# Designing a minibinder against a single-stranded DNA-binding protein from Sodalis

The starting design is a 94-residue helical minibinder that rests its second and third helices against a short helix and neighbouring loops of the target, a single-stranded DNA-binding protein from Sodalis.

Target: MNPGTSSPSESAEQPVTTLSGVITKSPSRIKNTAGRPMVKATILAESKKRSAYPLTVVGFDIMALELMAHLRGERLTVTGRMEWNGGYSLIADRIVSMS

Starting design: SPDGISEEEARRRVKKVKRVRIRFIRADGDERIFEELLRALRKLPRKPRRALVQIVLTVLEALKAERAAGPEKYSKEDRIRTLEKLARKKMAKV

Predicted structure:
């Protein structure tokens, strides 16, 4: 048994995913988030297994700024966790601008 | 005086404009300056950090709108789109 057994809540989260794509809908601020900065954008996510597909990317706090600094047509690589809320969104933990 | 600005205030205004235009144009590898801003924000406690992030988001929104309507509307992207429109018009007449 490894020392420092982590809390069970961490094991219930979605796996970390890394996707690349071109922004097809400009990043825009989401308001009424109780002081939590939030920005969303849409990318055309590239996949090795299927055709490219539209995917909502969401950035909170610092990630909101990083996402907002991009424009439609720019390419980025996003690492984060998928979240289901009436549709899949990638909650960004890291963004690397590829443009 | 109320209408006069000090040399320090003038420097702040130039610094503010330079910072925003450089960071949000993103045309010339301004990622380093943006990373420096993010690094500075990460050193703040959560509440003031979130408040400043909201303010910066408001500024970004205003600058993107100004870019579409003012001098920034002639960015590289806008110039490329204009050239593409002209090229399509020429091809349609052929």
């Amino acid at each position: 048994m490894n020392p420092g057994t982590s809390s069970p809540s961490e094991s219930a989260e979605q796996p970390v995913t890394t996707l690349s794509g071109v922004i097809t809908k400009s990043p825009s601020r989401i308001k009424n988030t109780a002081g939590r900065p939030m920005v969303k954008a849409t990318i055309l996510a590239e996949s090795k297994k299927r055709s490219a597909y539209p995917l909502t990317v969401v950035g909170f706090d610092i990630m909101a700024l990083e996402l907002m600094a991009h424009l439609r047509g720019e390419r980025l690589t996003v690492t984060g966790r998928m979240e289901w809320n009436g549709g899949y969104s990638l909650i960004a933990d890291r963004i690397v601008s590829m443009s | 005086s109320p209408d006069g600005i000090s040399e320090e205030e003038a420097r702040r205004r130039v610094k503010k404009v330079k910072r925003v235009r450089i960071r949000f144009i993103r045309a010339d590898g301004d990622e380093r300056i943006f990373e420096e801003l993010l690094r500075a924000l990460r050193k703040l406690p959560r509440k003031p950090r979130r408040a400043l992030v909201q303010i910066v988001l408001t500024v970004l929104e205003a600058l993107k709108a100004e870019r579409a309507a003012g001098p920034e509307k002639y960015s590289k992207e806008d110039r490329i789109r204009t050239l593409e429109k002209l090229a399509r018009k020429k091809m349609a007449k052929v």

The binder's second helix lies along target I62, L65, E66 and A69. Its third runs from target R36, P37 and D61 past R29 to M68 and L71. Nothing here has been made or tested, so every structure and binding effect is a prediction. Each design is built from, and compared with, the best so far, called the incumbent.

## L to E at position 41

Q: Binder L41, in the second helix, rests against target I62. What happens with glutamate there?

A: Predicted binding is reduced, and the starting design stays. The variant has no reliable placement on the target. A charged group probably makes a poor partner for the oily isoleucine.

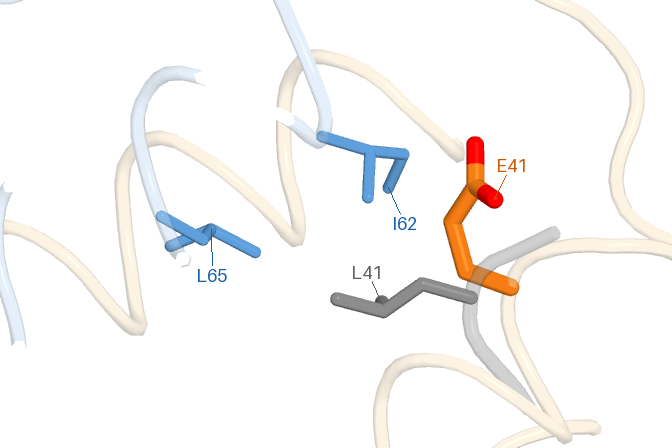
L to E at position 41 near target I62 and L65, with the old side chain gray, the new one orange and target residues blue. In every panel, a dashed line is a polar contact in that particular model; the text counts only contacts that most of the models share.

## Q to D at position 54

Q: In the third helix, binder Q54 hydrogen-bonds to target R29 and touches P37. How does aspartate compare?

A: Predicted binding is improved, making this the incumbent. D54 forms a salt bridge and a backbone hydrogen bond with target R29. Pairing opposite charges seems to outweigh losing the proline contact.

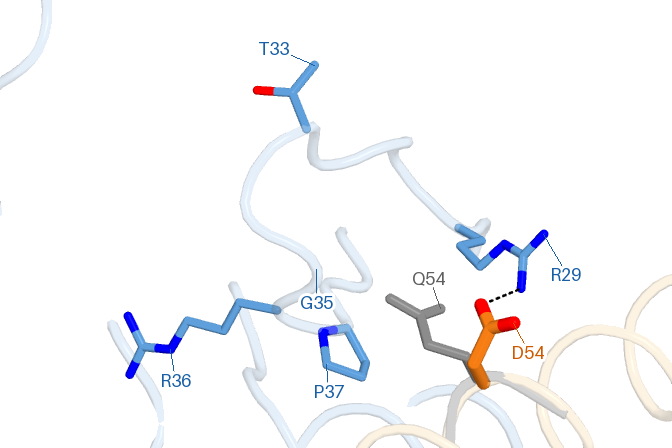
Q to D at position 54, with target R29, R36 and P37.

## L to N at position 60

Q: Binder L60, further along the third helix, leans on target M68. What does asparagine do in its place?

A: The change reduces predicted binding and is dropped. N60 only grazes the methionine, and binder E61 loses its salt bridge to target R29. A short polar side chain likely covers this nonpolar surface poorly.

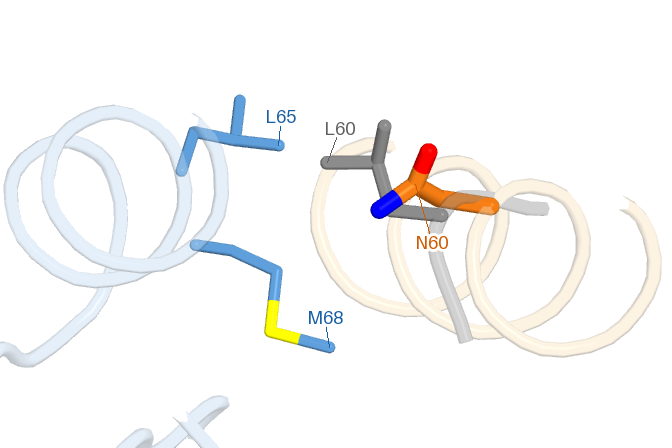
L to N at position 60, beside target L65 and M68.

## L to Q at position 57

Q: Binder L57 sits mid-interface, among target R29, V39, A64, L65 and M68. How does glutamine fare?

A: Predicted binding is greatly reduced, so leucine stays. No dependable bound arrangement emerges. Burying an amide in this mostly hydrophobic pocket would probably cost it hydrogen bonds to water with little in return.

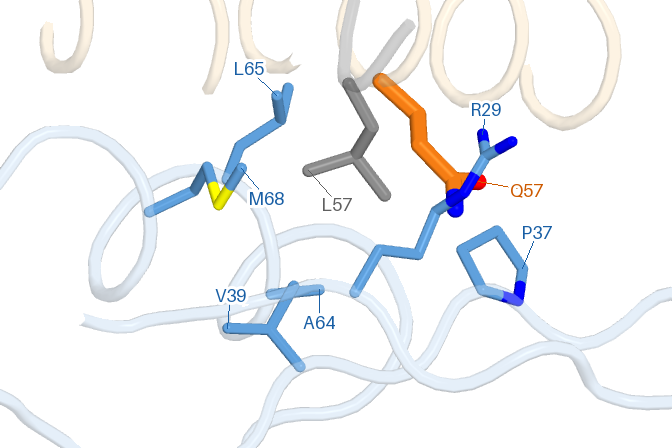
L to Q at position 57, overlaid with target R29, V39, A64, L65 and M68.

## E to K at position 61

Q: Binder E61, in the third helix, touches target M68 and forms a salt bridge with R29. What follows from reversing its charge?

A: With lysine, predicted binding is reduced, and the incumbent holds. The binder docks differently, with K61 against target I62. Repulsion from target R29 may disfavor the original arrangement.

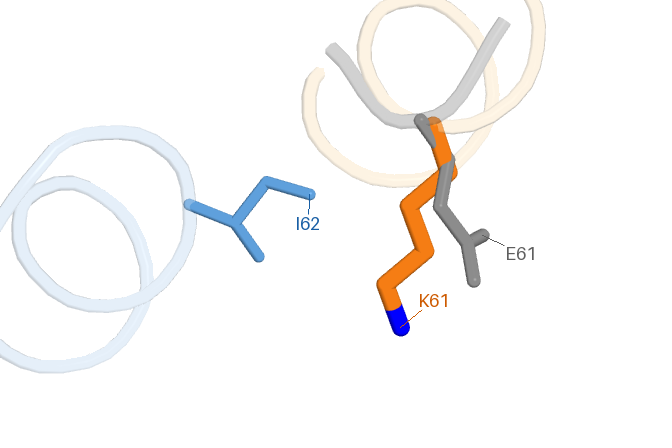
E to K at position 61, overlaid near target I62.

## D to F at position 54

Q: Binder D54 pairs with target R29 through charge and a hydrogen bond. What if an aromatic ring takes over?

A: Predicted binding is reduced, and aspartate is kept. F54 spreads across target R29, G35, R36 and P37 but gives up the polar pairing. The broader contact apparently does not make up for it.

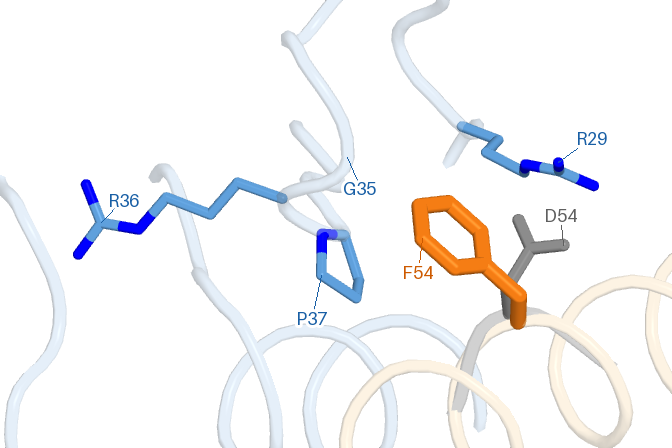
D to F at position 54, with target R29, G35, R36 and P37.

## L to F at position 38

Q: From the second helix, binder L38 meets target L65 and E66. What does a larger hydrophobic residue do here?

A: It sharply reduces predicted binding and is discarded. The binder's position on the target becomes uncertain, perhaps because the ring is too bulky to fit between the helices.

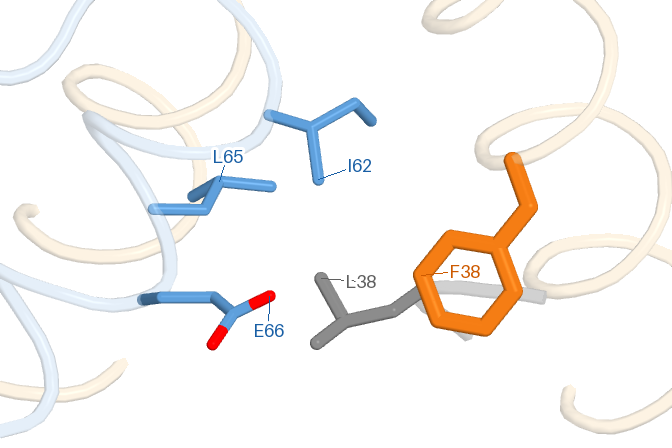
L to F at position 38, overlaid with target I62, L65 and E66.

## L to F at position 41

Q: Back at binder L41, which touches target I62, how does phenylalanine perform?

A: Predicted binding is greatly reduced, so L41 remains. Again there is no trustworthy docking to inspect. Since glutamate also loses here, the position seems to need both leucine's nonpolar character and its moderate size.

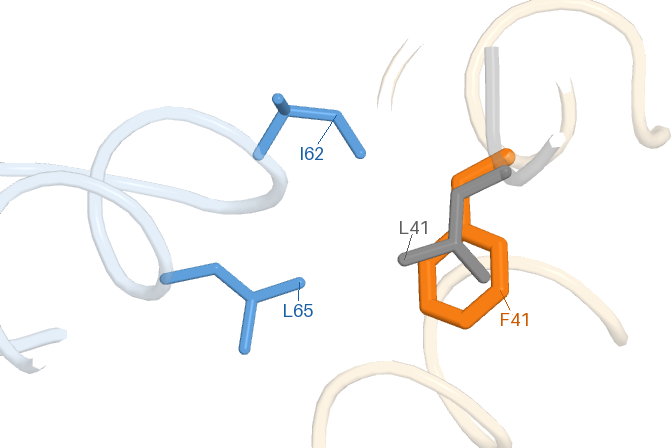
L to F at position 41, near target I62 and L65.

## V to A at position 14

Q: Binder V14, in the first helix, has no lasting contact with the target. What comes of trimming it to alanine?

A: Predicted binding is essentially unchanged, and the incumbent keeps its valine. A14 also stays clear of the target, which likely explains the indifference.

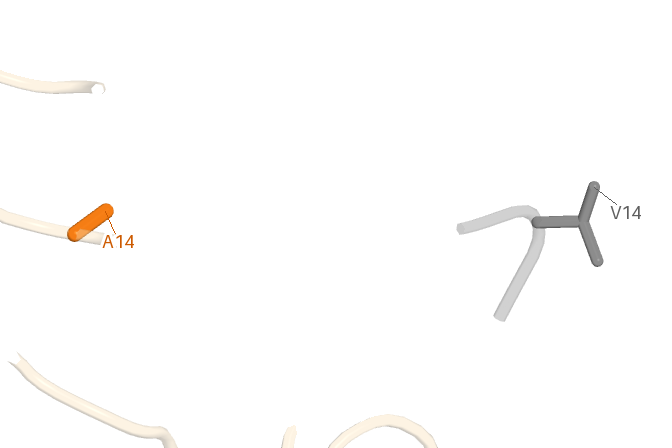
V to A at position 14, with no target residue near enough to draw.

## I to D at position 25

Q: Binder I25 is another first-helix residue without steady target contact. What is the effect of aspartate?

A: Predicted binding is reduced, and the change is set aside. D25 makes no steady contact either, yet the salt bridge between binder E61 and target R29 disappears. The contacts do not explain why, though a disturbance of the binder's own fold is possible.

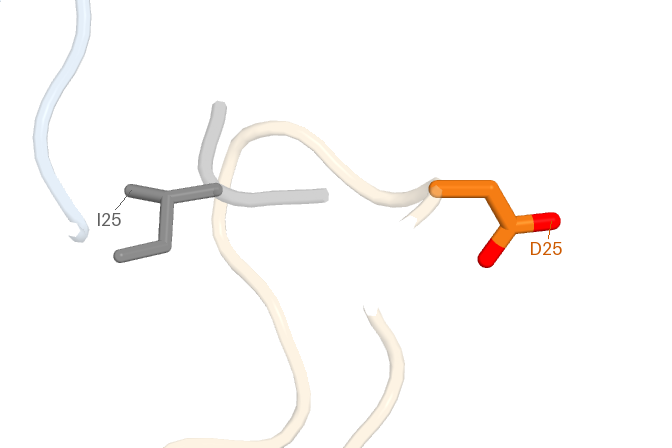
I to D at position 25, with no target residue in range.

## L to V at position 60

Q: Binder L60 lies against target M68. How does valine, smaller but still hydrophobic, compare?

A: Valine reduces predicted binding and is not kept. It scarcely reaches the methionine, while binder F34 loses touch with target A69 and binder K64 no longer rests on M68. Taken with asparagine, this suggests the position needs leucine's nonpolar reach.

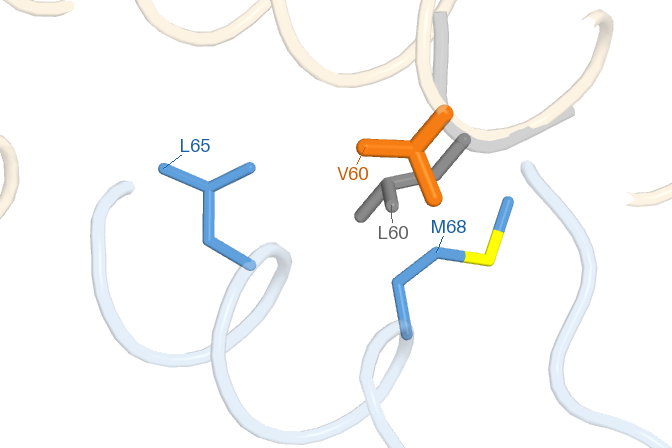
L to V at position 60, beside target L65 and M68.

## E to R at position 35

Q: Binder E35, in the second helix, makes no steady target contact. What happens when its charge is reversed?

A: Predicted binding is greatly improved, and this design becomes the incumbent. R35 forms a salt bridge with target E66. A long, positive side chain probably turns an unused position beside an acidic residue into a source of attraction.

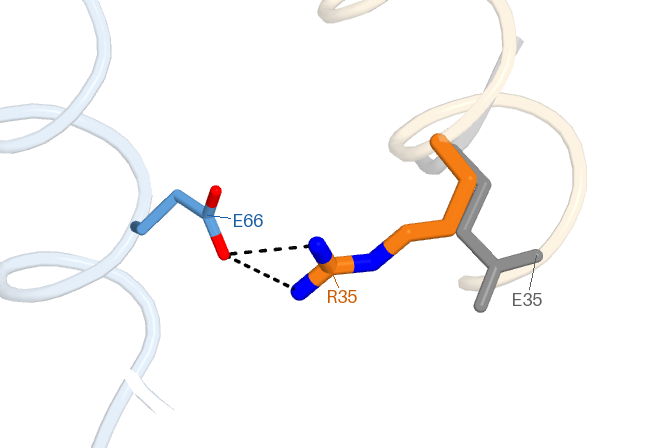
E to R at position 35, with target E66.

## L to F at position 57

Q: Binder L57 occupies the pocket lined by target V39, A64, L65 and M68, next to R29. What does phenylalanine do there?

A: Predicted binding is heavily reduced, and leucine stays. F57 keeps those contacts and adds target P37, but binder R50 leaves P37, and binder D54 and T58 lose their hydrogen bonds to R29. The ring seems to fit only by displacing its neighbours.

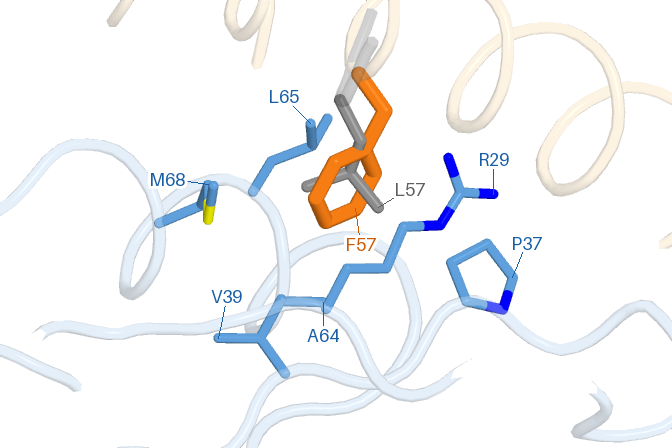
L to F at position 57, among target R29, P37, V39, A64, L65 and M68.

## G to N at position 4, R to L at 21, R to Y at 50 and T to S at 58

Q: Binder G4, in a loop, and R21, in the first helix, have no steady target contacts. In the third helix, R50 touches target P37 and bridges to D61 but lies against the like-charged R36, while T58 hydrogen-bonds to R29. How do the four changes fare together?

A: Together they improve predicted binding, and all enter the incumbent. Y50 lies against target R36, P37 and D61, S58 keeps the hydrogen bond, and N4 and L21 stay off the interface. Binder R49 now bridges to target D61, binder L60 gains target L65, and binder K90 is no longer close to target R29. Less repulsion between positive charges may help, but no single change can be credited.

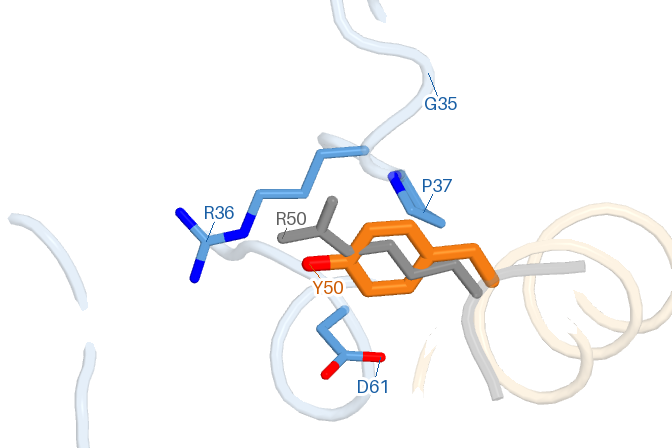
R to Y at position 50, with target G35, R36, P37 and D61.

## L to I at position 38

Q: Binder L38 contacts target L65 and E66. What does its isomer, isoleucine, do?

A: Predicted binding is about unchanged, so the incumbent stands. I38 keeps target L65 and trades E66 for I62. Binder K64 regains target M68, while binder L60 loses L65. Unlike phenylalanine, a side chain of leucine's size appears to fit.

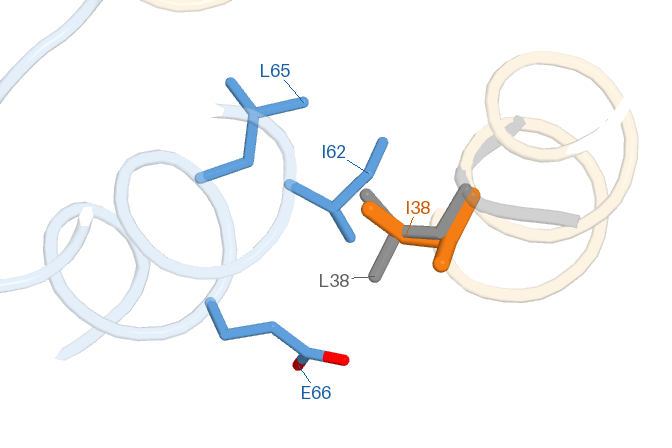
L to I at position 38, with target I62, L65 and E66.

## E to D at position 61

Q: Binder E61 bridges to target R29 and touches M68. What if the acid is one carbon shorter?

A: This leaves predicted binding roughly unchanged, and glutamate is retained. The aspartate touches target M68 but makes no salt bridge. Binder D54 also loses its backbone hydrogen bond to R29, and binder L60 its contact with L65. The bridge itself therefore seems dispensable, and lysine's earlier loss may owe more to its positive charge.

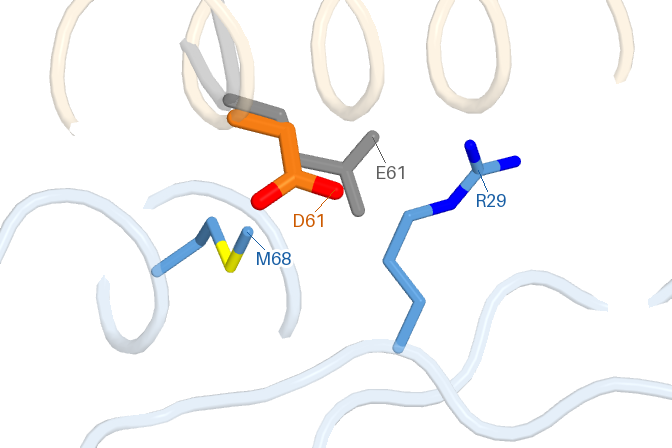
E to D at position 61, with target R29 and M68.

## L to Y at position 41, R to K at 42, D to P at 54 and I to F at 55

Q: Binder L41 and R42 both touch target I62, and R42 also bridges to E66. Binder D54 pairs with target R29, while I55 has no steady contact. What does this combination do?

A: Predicted binding is greatly reduced, and none of it is carried forward. Y41 hydrogen-bonds to target D61 and touches I62 and L65, and binder L60 gains A69. However, K42 lacks the bridge to E66, P54 hardly meets R29, and F55 stays off the target. Lost charge pairs, a bulky ring and a proline within a helix are all plausible causes that cannot be separated here.

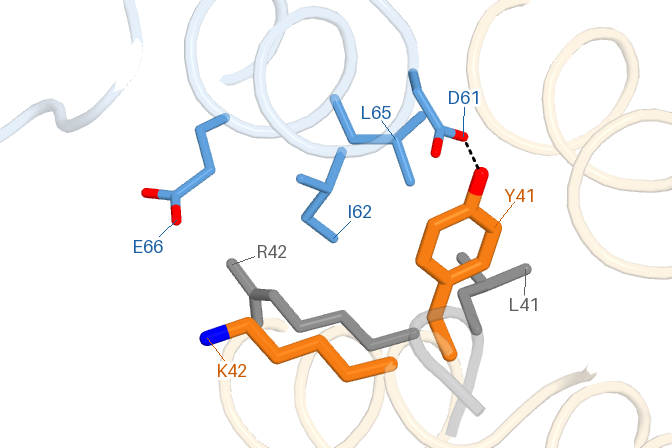
L to Y at position 41 and R to K at 42, with target D61, I62, L65 and E66.

## R to Q at position 42, Y to D at 50, V to T at 53 and K to R at 64

Q: Binder R42 meets target I62 and E66, Y50 covers R36, P37 and D61, and V53 touches P37, D61 and L65. Binder K64 rests on target L71 and hydrogen-bonds to the backbone of M68 and H70. How does this set compare?

A: Predicted binding is reduced, leaving the incumbent in place. Q42 keeps target I62 but not the bridge to E66. D50 sits near the like-charged target D61, which binder T53 and R49 no longer contact. R64 keeps L71 but bonds to the backbone of target P27 instead, and binder L38 gains I62. Poorer charge matching may be responsible, though no change is isolated.

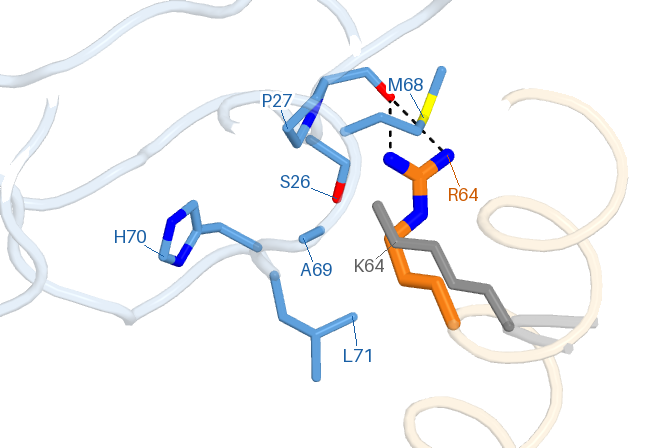
K to R at position 64, with target P27, M68, H70 and L71.

## What this target wants from a binder

The best design carries N4, L21, R35, Y50, D54 and S58. Its predicted binding is greatly improved over the start, and its interface is modelled with confidence.

Final design: SPDNISEEEARRRVKKVKRVLIRFIRADGDERIFRELLRALRKLPRKPRYALVDIVLSVLEALKAERAAGPEKYSKEDRIRTLEKLARKKMAKV

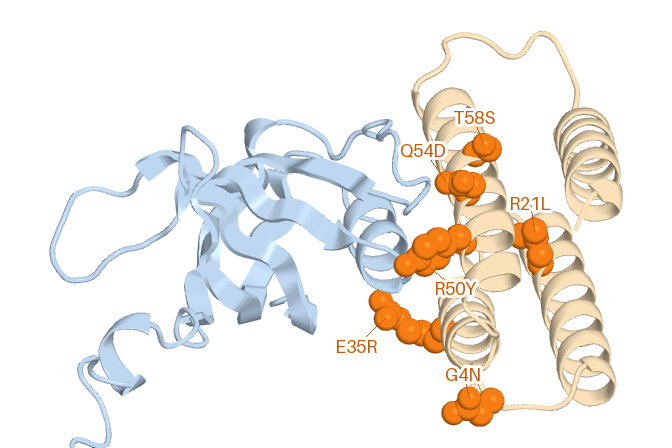
The final complex, with the target pale blue, the binder pale orange and the side chains that differ from the start as orange spheres.

The predictions favor a centre of medium-sized aliphatic side chains over target I62, L65 and M68: leucine at binder positions 41, 57 and 60, and leucine or isoleucine at 38. Binder F34, V53 and V56 complete this patch, though none is tested alone.

Around it, they favor complementary charges, most clearly binder R35 facing target E66 and binder D54 facing target R29. Either acid serves at binder position 61. Binder R42 and R49 add salt bridges to target E66 and D61, while Y50, S58 and K64 line the edge, with their individual contributions unresolved.

The predictions argue against aromatic rings at binder positions 38, 41, 54 and 57, polar or charged replacements for the central leucines, a shorter side chain at 60, lysine at 61 and aspartate at 25.